# Shaping an antibody against a helix-turn-helix protein

A methionine sits on a helix of the target, and side chains from both antibody chains gather around it. Beside it lies a lysine, so oily surface and positive charge meet in one small site. The target is a DNA-binding helix-turn-helix protein from Anaerococcus, possibly just one domain of it, and the binder is an antibody Fv.

Target: MIVIADNNIRVLRAMKNVSQKELAKAVGVSQQTISTAENTSRMSLTTAKKIADYFDVKIDDIFLNKNTILNVNN

Starting design: VH: EVQLVQSGAEVKKPGESLKISCKGSGYTFTKKWIGWVRQMPGKGLEWMGIIDAGDSNARYSPSFQGQVTISADKSITTAYLQWSSLKASDTAMYYCARASIYMLLAFDYWGQGTLVTVSS VL: DIVMTQTPLSSPVTLGQPASISCRSSQSLEKIPGSFALSWLQQRPGQPPRLLIYKASERASGVPDRFSGSGAGTDFTLKISRVEAEDVGVYYCMQSRQDPWTFGGGTKVEIK

This is the structural model for those sequences.
Amino acid sequence: MIVIADNNIRVLRAMKNVSQKELAKAVGVSQQTISTAENTSRMSLTTAKKIADYFDVKIDDIFLNKNTILNVNN
Amino acid sequence: EVQLVQSGAEVKKPGESLKISCKGSGYTFTKKWIGWVRQMPGKGLEWMGIIDAGDSNARYSPSFQGQVTISADKSITTAYLQWSSLKASDTAMYYCARASIYMLLAFDYWGQGTLVTVSS
Amino acid sequence: DIVMTQTPLSSPVTLGQPASISCRSSQSLEKIPGSFALSWLQQRPGQPPRLLIYKASERASGVPDRFSGSGAGTDFTLKISRVEAEDVGVYYCMQSRQDPWTFGGGTKVEIK
């Protein structure tokens, strides 16, 4: 199980200048699904793939940044 | 293979209009951005603005706001840079370049350039 | 506007020797945690610019490994480990952190 501390959805939305509502419409999910994904990092693999495809990034670009440390090496 | 092919060189007089083009191929046009960069003779690079090819939303450098129009036609995968009234100071090389969100909008592919010469 | 200051203005180098180019920004270029919206471009004489490095340190496709980028925050460096004849040209840094996007003034690399 991968522990995800943060995600890049808010930054990616800002780069494309789209709202949560607009992103939700583009990927075919509810706005609440986008809000939950953005605020908690909880989302299905299908939703993550749709978001990644919309922004034209890899799924890893949504969840992990090499310098955004997930502290899993305690 | 990703390509950006620009329209040919232009020789114009002050006050004339001009629309130059940048045709993208080898990728999904609507997933990327097209920026325009000016290079005056013997000078460095200047960002003029950029368009999100997916929704046609364009943004401009303040130095070029109101001076040019950036647009795109996704049906022919082409971006445009347009002047309504050219000035002699518009003489320059103009490049289009593609940008991607995953590169934090670095310009990863460039057109060959369009030389615009404006003289009386 | 974010001001990009490149040094040196001109870098004459002997074939096979290293070159190092500095780029400093007036504000941090961090766009997402640990990632910087800083890229390096090469413009060979008579050619359009070409992307060498994005995100401060990532080599673009097809770029030889003698090119490397480093740095963080406001201070970035492009290094060419062994300069070849084909490396002659002008090198620019560019920031895409905020509008307007801005370039450094350029560094001319030439063989002495």

All structures and outcomes here are computed predictions, and none has been measured. Binder residues are labelled heavy or light, and numbering runs sequentially along each chain rather than following an antibody scheme.

## 1. Light position 31

Q: What happens on changing light lysine 31 to phenylalanine?

A: Predicted binding is reduced. Light Lys31, in CDR-L1, rests against target Val11 and Met15, whereas the mutant cannot be placed with confidence. A slender, flexible chain may fit this nonpolar patch better than a rigid ring. Lysine stays.

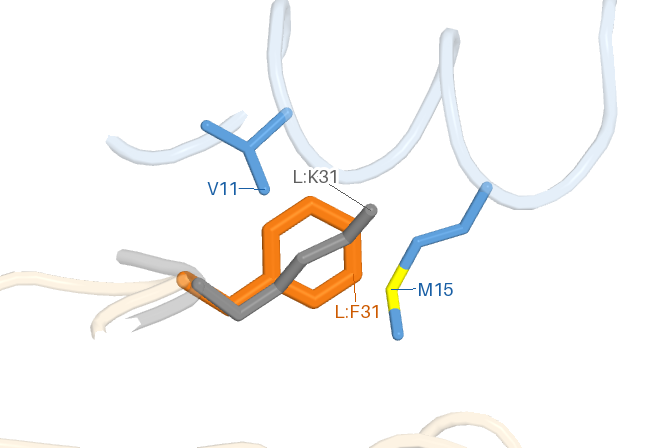
Light lysine 31 (gray) to phenylalanine (orange), with target Val11 and Met15 in blue. Only one of the repeated predictions is pictured each time, with dashes for its possible hydrogen bonds; some don't hold up in repeat predictions, and the text doesn't count them.

## 2. Light position 35

Q: How does light serine 35 to tyrosine fare?

A: Predicted binding is essentially unchanged. This CDR-L1 serine has no lasting partner, while tyrosine reaches target Lys66. A new contact need not bring a net benefit, and the edit is set aside.

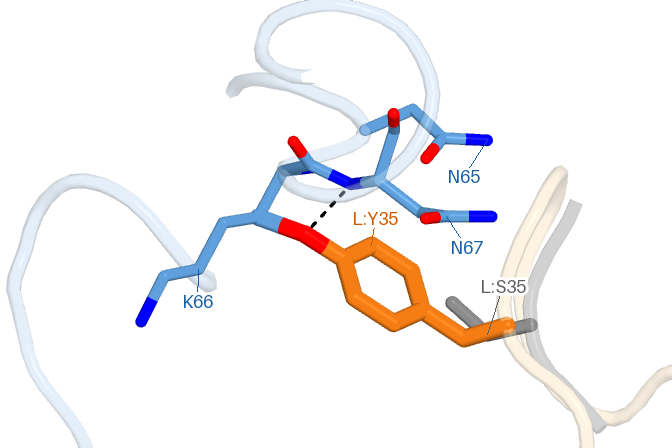
Light serine 35 to tyrosine, with target Asn65, Lys66 and Asn67.

## 3. Light position 33

Q: What follows from light proline 33 to glutamate?

A: The mutant is predicted to bind more weakly. The proline makes no consistent target contact, and the glutamate version yields no reliable complex, so contacts do not explain the result. The starting design remains the best so far.

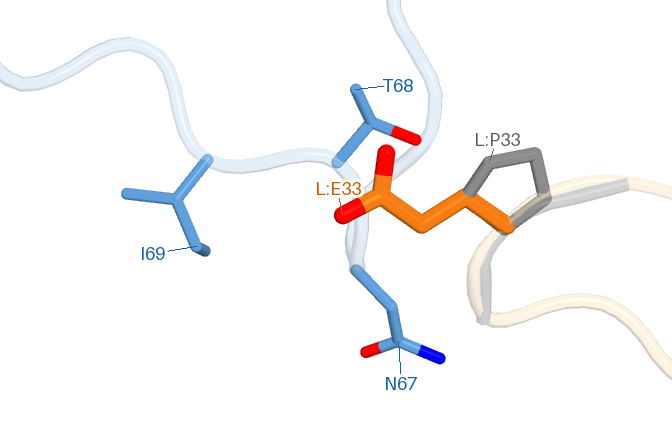
Light proline 33 to glutamate, overlaid on the earlier design's pose, with target Asn67, Thr68 and Ile69.

## 4. Heavy position 33

Q: What about exchanging aromatics in CDR-H1, heavy tryptophan 33 to tyrosine?

A: This is a predicted loss. Tryptophan lies against target Met15 and Lys16, but with tyrosine the binding arrangement becomes uncertain. The hydroxyl may be poorly accommodated here, and the edit is dropped.

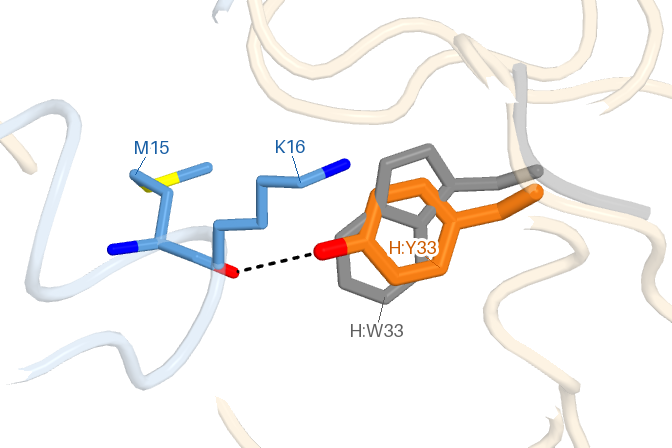
Heavy tryptophan 33 to tyrosine, with target Met15 and Lys16.

## 5. Light position 32

Q: What does light isoleucine 32 to leucine do?

A: Predicted binding stays about level. Both isomers sit against target Asn8 and Val11, suggesting that this CDR-L1 position is indifferent to where the chain branches. Isoleucine is retained.

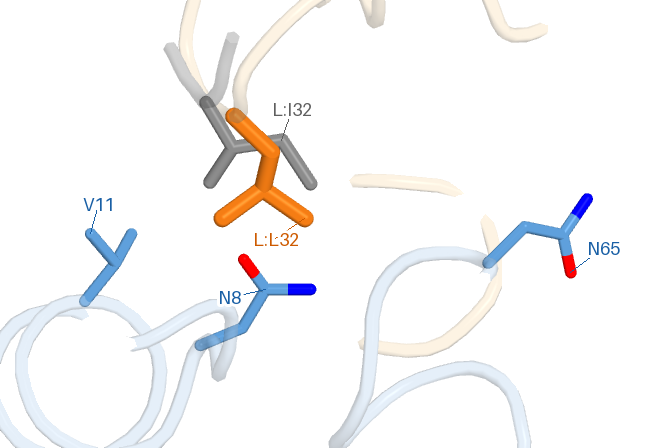
Light isoleucine 32 to leucine, with target Asn8, Val11 and Asn65.

## 6. Heavy position 52

Q: In CDR-H2, what comes of heavy aspartate 52 to tyrosine?

A: The edit is predicted to weaken binding. Heavy Asp52 forms a salt bridge with target Lys16, which a neutral ring cannot make, and the mutant has no dependable docking geometry. Losing the charge pair is a likely cause, though bulk may contribute. Aspartate stays.

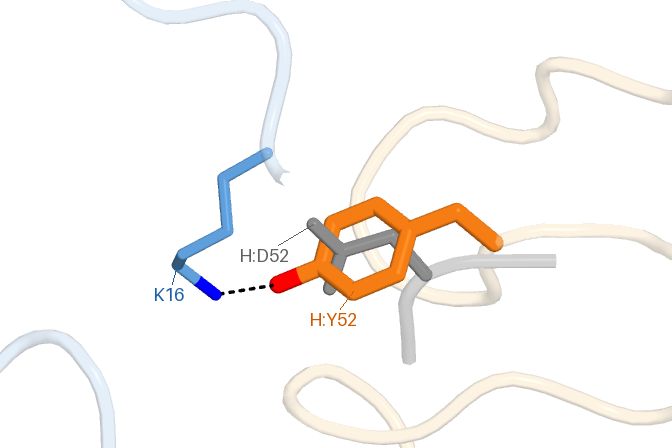
Heavy aspartate 52 to tyrosine, with target Lys16.

## 7. Heavy position 55

Q: In the same loop, what comes of heavy aspartate 55 to leucine?

A: Predicted binding is improved. This aspartate only grazes target Lys16, while leucine brushes target Lys16, Val18 and Tyr54. Those neighbours offer nonpolar surface, which plausibly suits leucine better than a carboxylate with no salt bridge. This mutant becomes the best design so far.

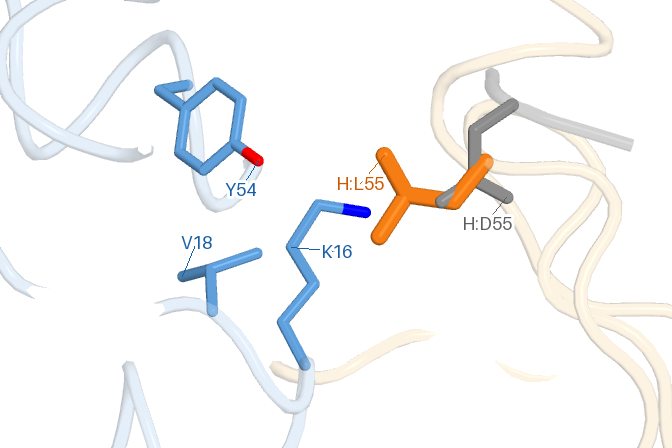
Heavy aspartate 55 to leucine, with target Lys16, Val18 and Tyr54.

## 8. Heavy position 57

Q: With heavy Leu55 in place, how does heavy asparagine 57 to arginine fare?

A: The mutant is predicted to bind more tightly. Asparagine has no regular partner, but arginine hydrogen-bonds to the backbone of target Asn17 and forms a salt bridge with target Glu22. Its length and positive charge probably let CDR-H2 reach this polar patch. Elsewhere, heavy Tyr102 gains contact with target Lys58 and Asp61. The edit is carried forward.

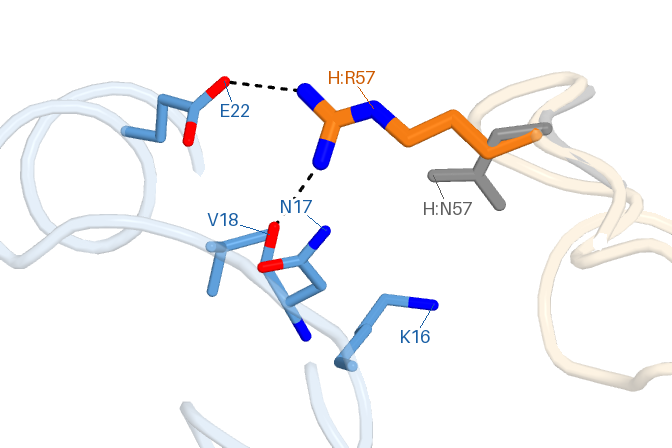
Heavy asparagine 57 to arginine, with target Lys16, Asn17, Val18 and Glu22.

## 9. Heavy positions 57 and 102, light position 99

Q: What results from combining heavy arginine 57 to asparagine, heavy tyrosine 102 to serine and light aspartate 99 to leucine?

A: Predicted binding is about the same. Heavy Asn57 gives up the bonds to target Asn17 and Glu22 and merely skims target Lys16. In CDR-H3, the tyrosine's packing against target Lys58 and Asp61 gives way to faint serine contacts with target Asp56, Val57 and Asp61. Light position 99, in CDR-L3, engages the target in neither form.

Meanwhile, heavy Leu55 loses its packing against target Lys16, and heavy Arg59 gains a hydrogen bond to the backbone of target Met15. Gains may offset losses, but the effects cannot be separated. None of these edits is kept.

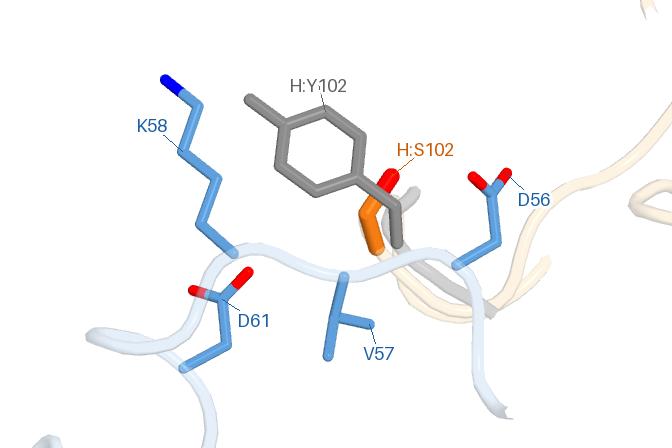
Heavy tyrosine 102 to serine, with target Asp56, Val57, Lys58 and Asp61.

## 10. Heavy position 33, light positions 32 and 33

Q: What results from combining heavy tryptophan 33 to phenylalanine, light isoleucine 32 to methionine and light proline 33 to valine?

A: Together they give a predicted gain. Heavy Phe33 keeps the tryptophan's contact with target Lys16 but not with Met15. Light Met32 still meets target Asn8 and Val11 and adds Leu12. Light Val33 leans on target Leu64, as the proline also does by this stage. Heavy Tyr102 loses contact with target Lys58 and Asp61.

Methionine's longer, flexible chain may follow the helix surface better, but no single edit can be credited. All three enter the best design so far.

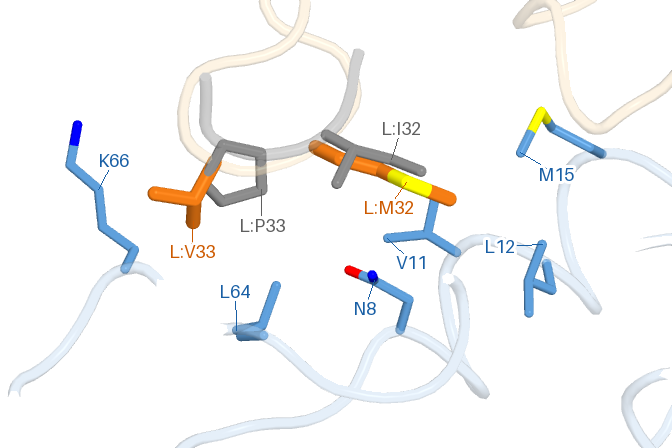
Light isoleucine 32 to methionine and proline 33 to valine, with target Asn8, Val11, Leu12 and Leu64.

## 11. Light position 33

Q: What does light valine 33 to glutamate do?

A: It leaves predicted binding roughly unchanged. Valine's packing against target Leu64 dwindles to a glancing touch, so that contact seems to matter little. Glutamate here is a predicted loss in the starting design, which suggests that its effect depends on the surrounding residues. Valine stays.

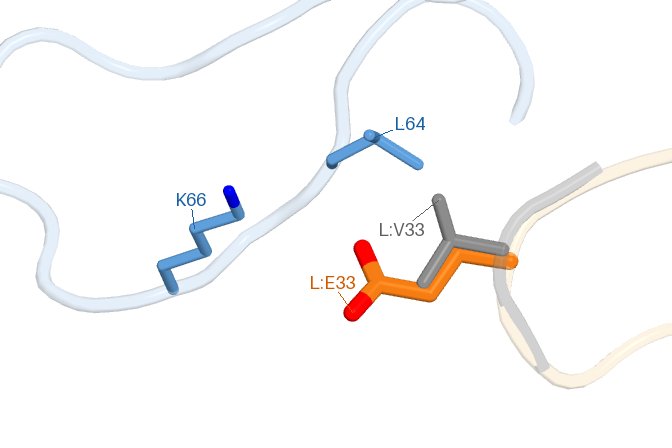
Light valine 33 to glutamate, with target Leu64 and Lys66.

## 12. Light position 34

Q: Next along CDR-L1, what about light glycine 34 to tyrosine?

A: The mutant is predicted to bind about equally well. Neither residue holds a contact with the target, so the ring apparently finds nothing useful. Heavy Tyr102 also slips away from target Val57, without evident cost. Glycine is retained.

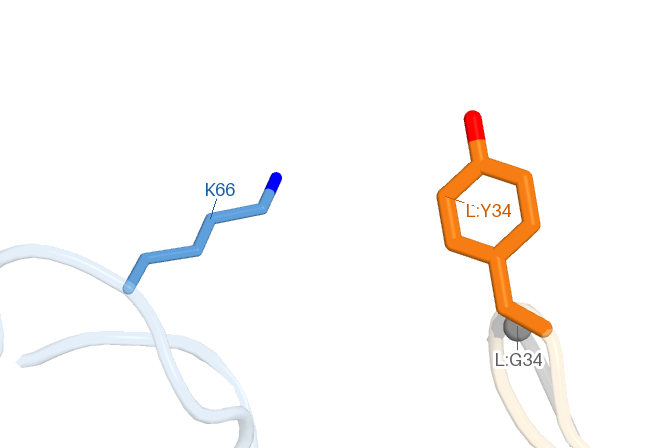
Light glycine 34 to tyrosine, with target Lys66.

## 13. Light position 32

Q: How does light methionine 32 to phenylalanine fare?

A: It is predicted to bind worse. Phenylalanine keeps methionine's contacts with target Asn8, Val11 and Leu12 and adds Met15, so contacts alone do not explain the loss. A rigid ring may fit this helix face less comfortably than isoleucine, leucine or methionine. The edit is dropped.

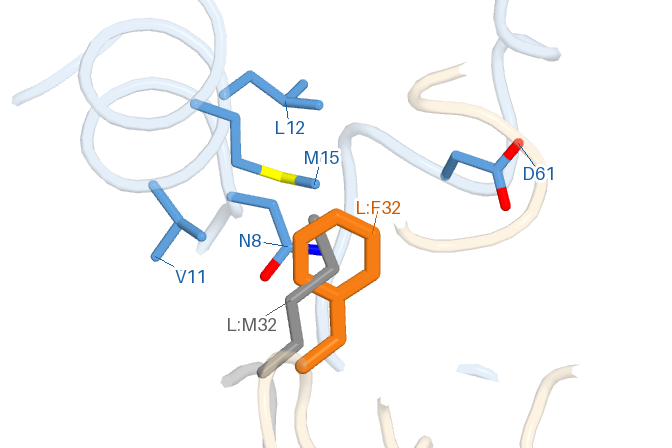
Light methionine 32 to phenylalanine, with target Asn8, Val11, Leu12 and Met15.

## 14. Light position 34

Q: What follows from light glycine 34 to asparagine?

A: Predicted binding holds steady. Like glycine and tyrosine, asparagine finds no lasting target partner, consistent with a position outside the working interface. The best design so far stands.

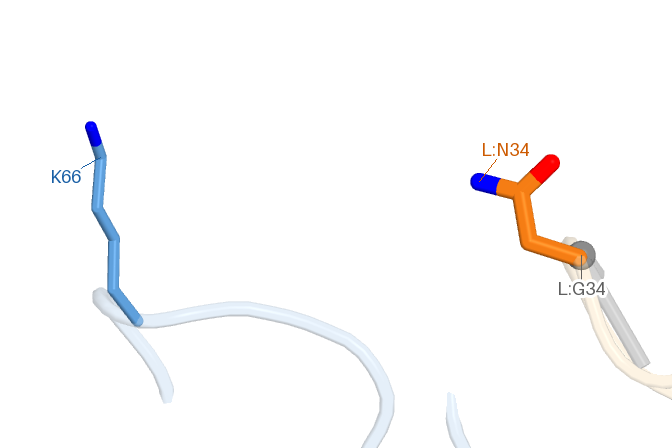
Light glycine 34 to asparagine, with target Lys66.

## 15. Heavy position 31

Q: In CDR-H1, what happens on changing heavy lysine 31 to glutamate?

A: Predicted binding is reduced. The lysine hydrogen-bonds to the backbone of target Asp53 and lies against target Asp56. Glutamate loses these interactions and brings negative charge close to Asp56, so repulsion probably adds to the cost. Lysine stays.

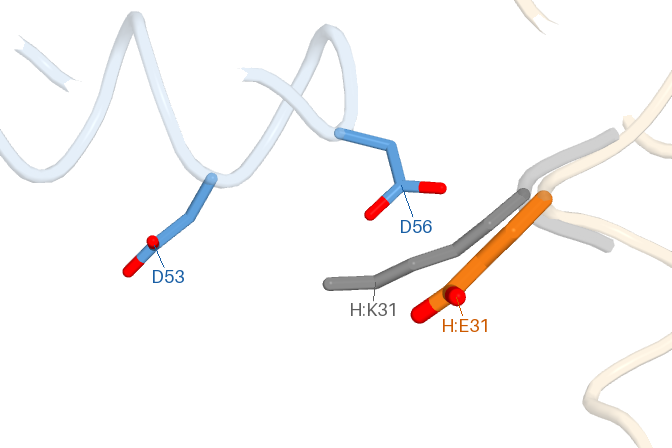
Heavy lysine 31 to glutamate, with target Asp53 and Asp56.

## What this target wants

The best design overall is mutant 10, which differs from the start by heavy Phe33, Leu55 and Arg57 and light Met32 and Val33. It is predicted to bind far better than the starting design, with moderate confidence in the modelled interface.

Final design: VH: EVQLVQSGAEVKKPGESLKISCKGSGYTFTKKFIGWVRQMPGKGLEWMGIIDAGLSRARYSPSFQGQVTISADKSITTAYLQWSSLKASDTAMYYCARASIYMLLAFDYWGQGTLVTVSS VL: DIVMTQTPLSSPVTLGQPASISCRSSQSLEKMVGSFALSWLQQRPGQPPRLLIYKASERASGVPDRFSGSGAGTDFTLKISRVEAEDVGVYYCMQSRQDPWTFGGGTKVEIK

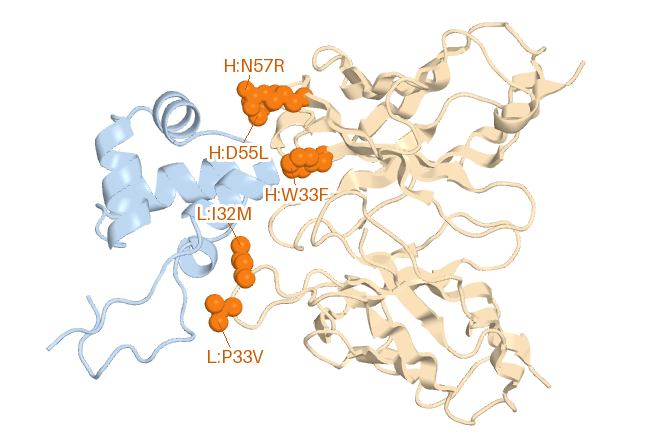
The final complex, with the target pale blue, the binder pale orange and side chains that differ from the start as orange spheres.

The predictions favor a nonpolar centre. Heavy Ile101, Leu104 and Leu105 cluster on target Met15, and heavy Ile101 and Tyr102 cover target Val57, although none is edited on its own. Along the neighbouring helix surface, flexible chains are favored: light Lys31 against target Val11 and Met15, and light Met32 against target Asn8, Val11 and Leu12. Target Lys16 is best met by an acid, heavy Asp52, flanked by nonpolar heavy Phe33 and Leu55.

At the acidic edges, the predictions favor positive charge: heavy Arg57 for target Glu22, and heavy Lys31 beside target Asp56, which also forms a salt bridge with heavy Lys32. The edits at light positions 34 and 35 make little predicted difference. The choices to avoid, on these predictions, are phenylalanine at light 31 or 32, tyrosine at heavy 33 or 52, glutamate at heavy 31 and, in the starting background, glutamate at light 33.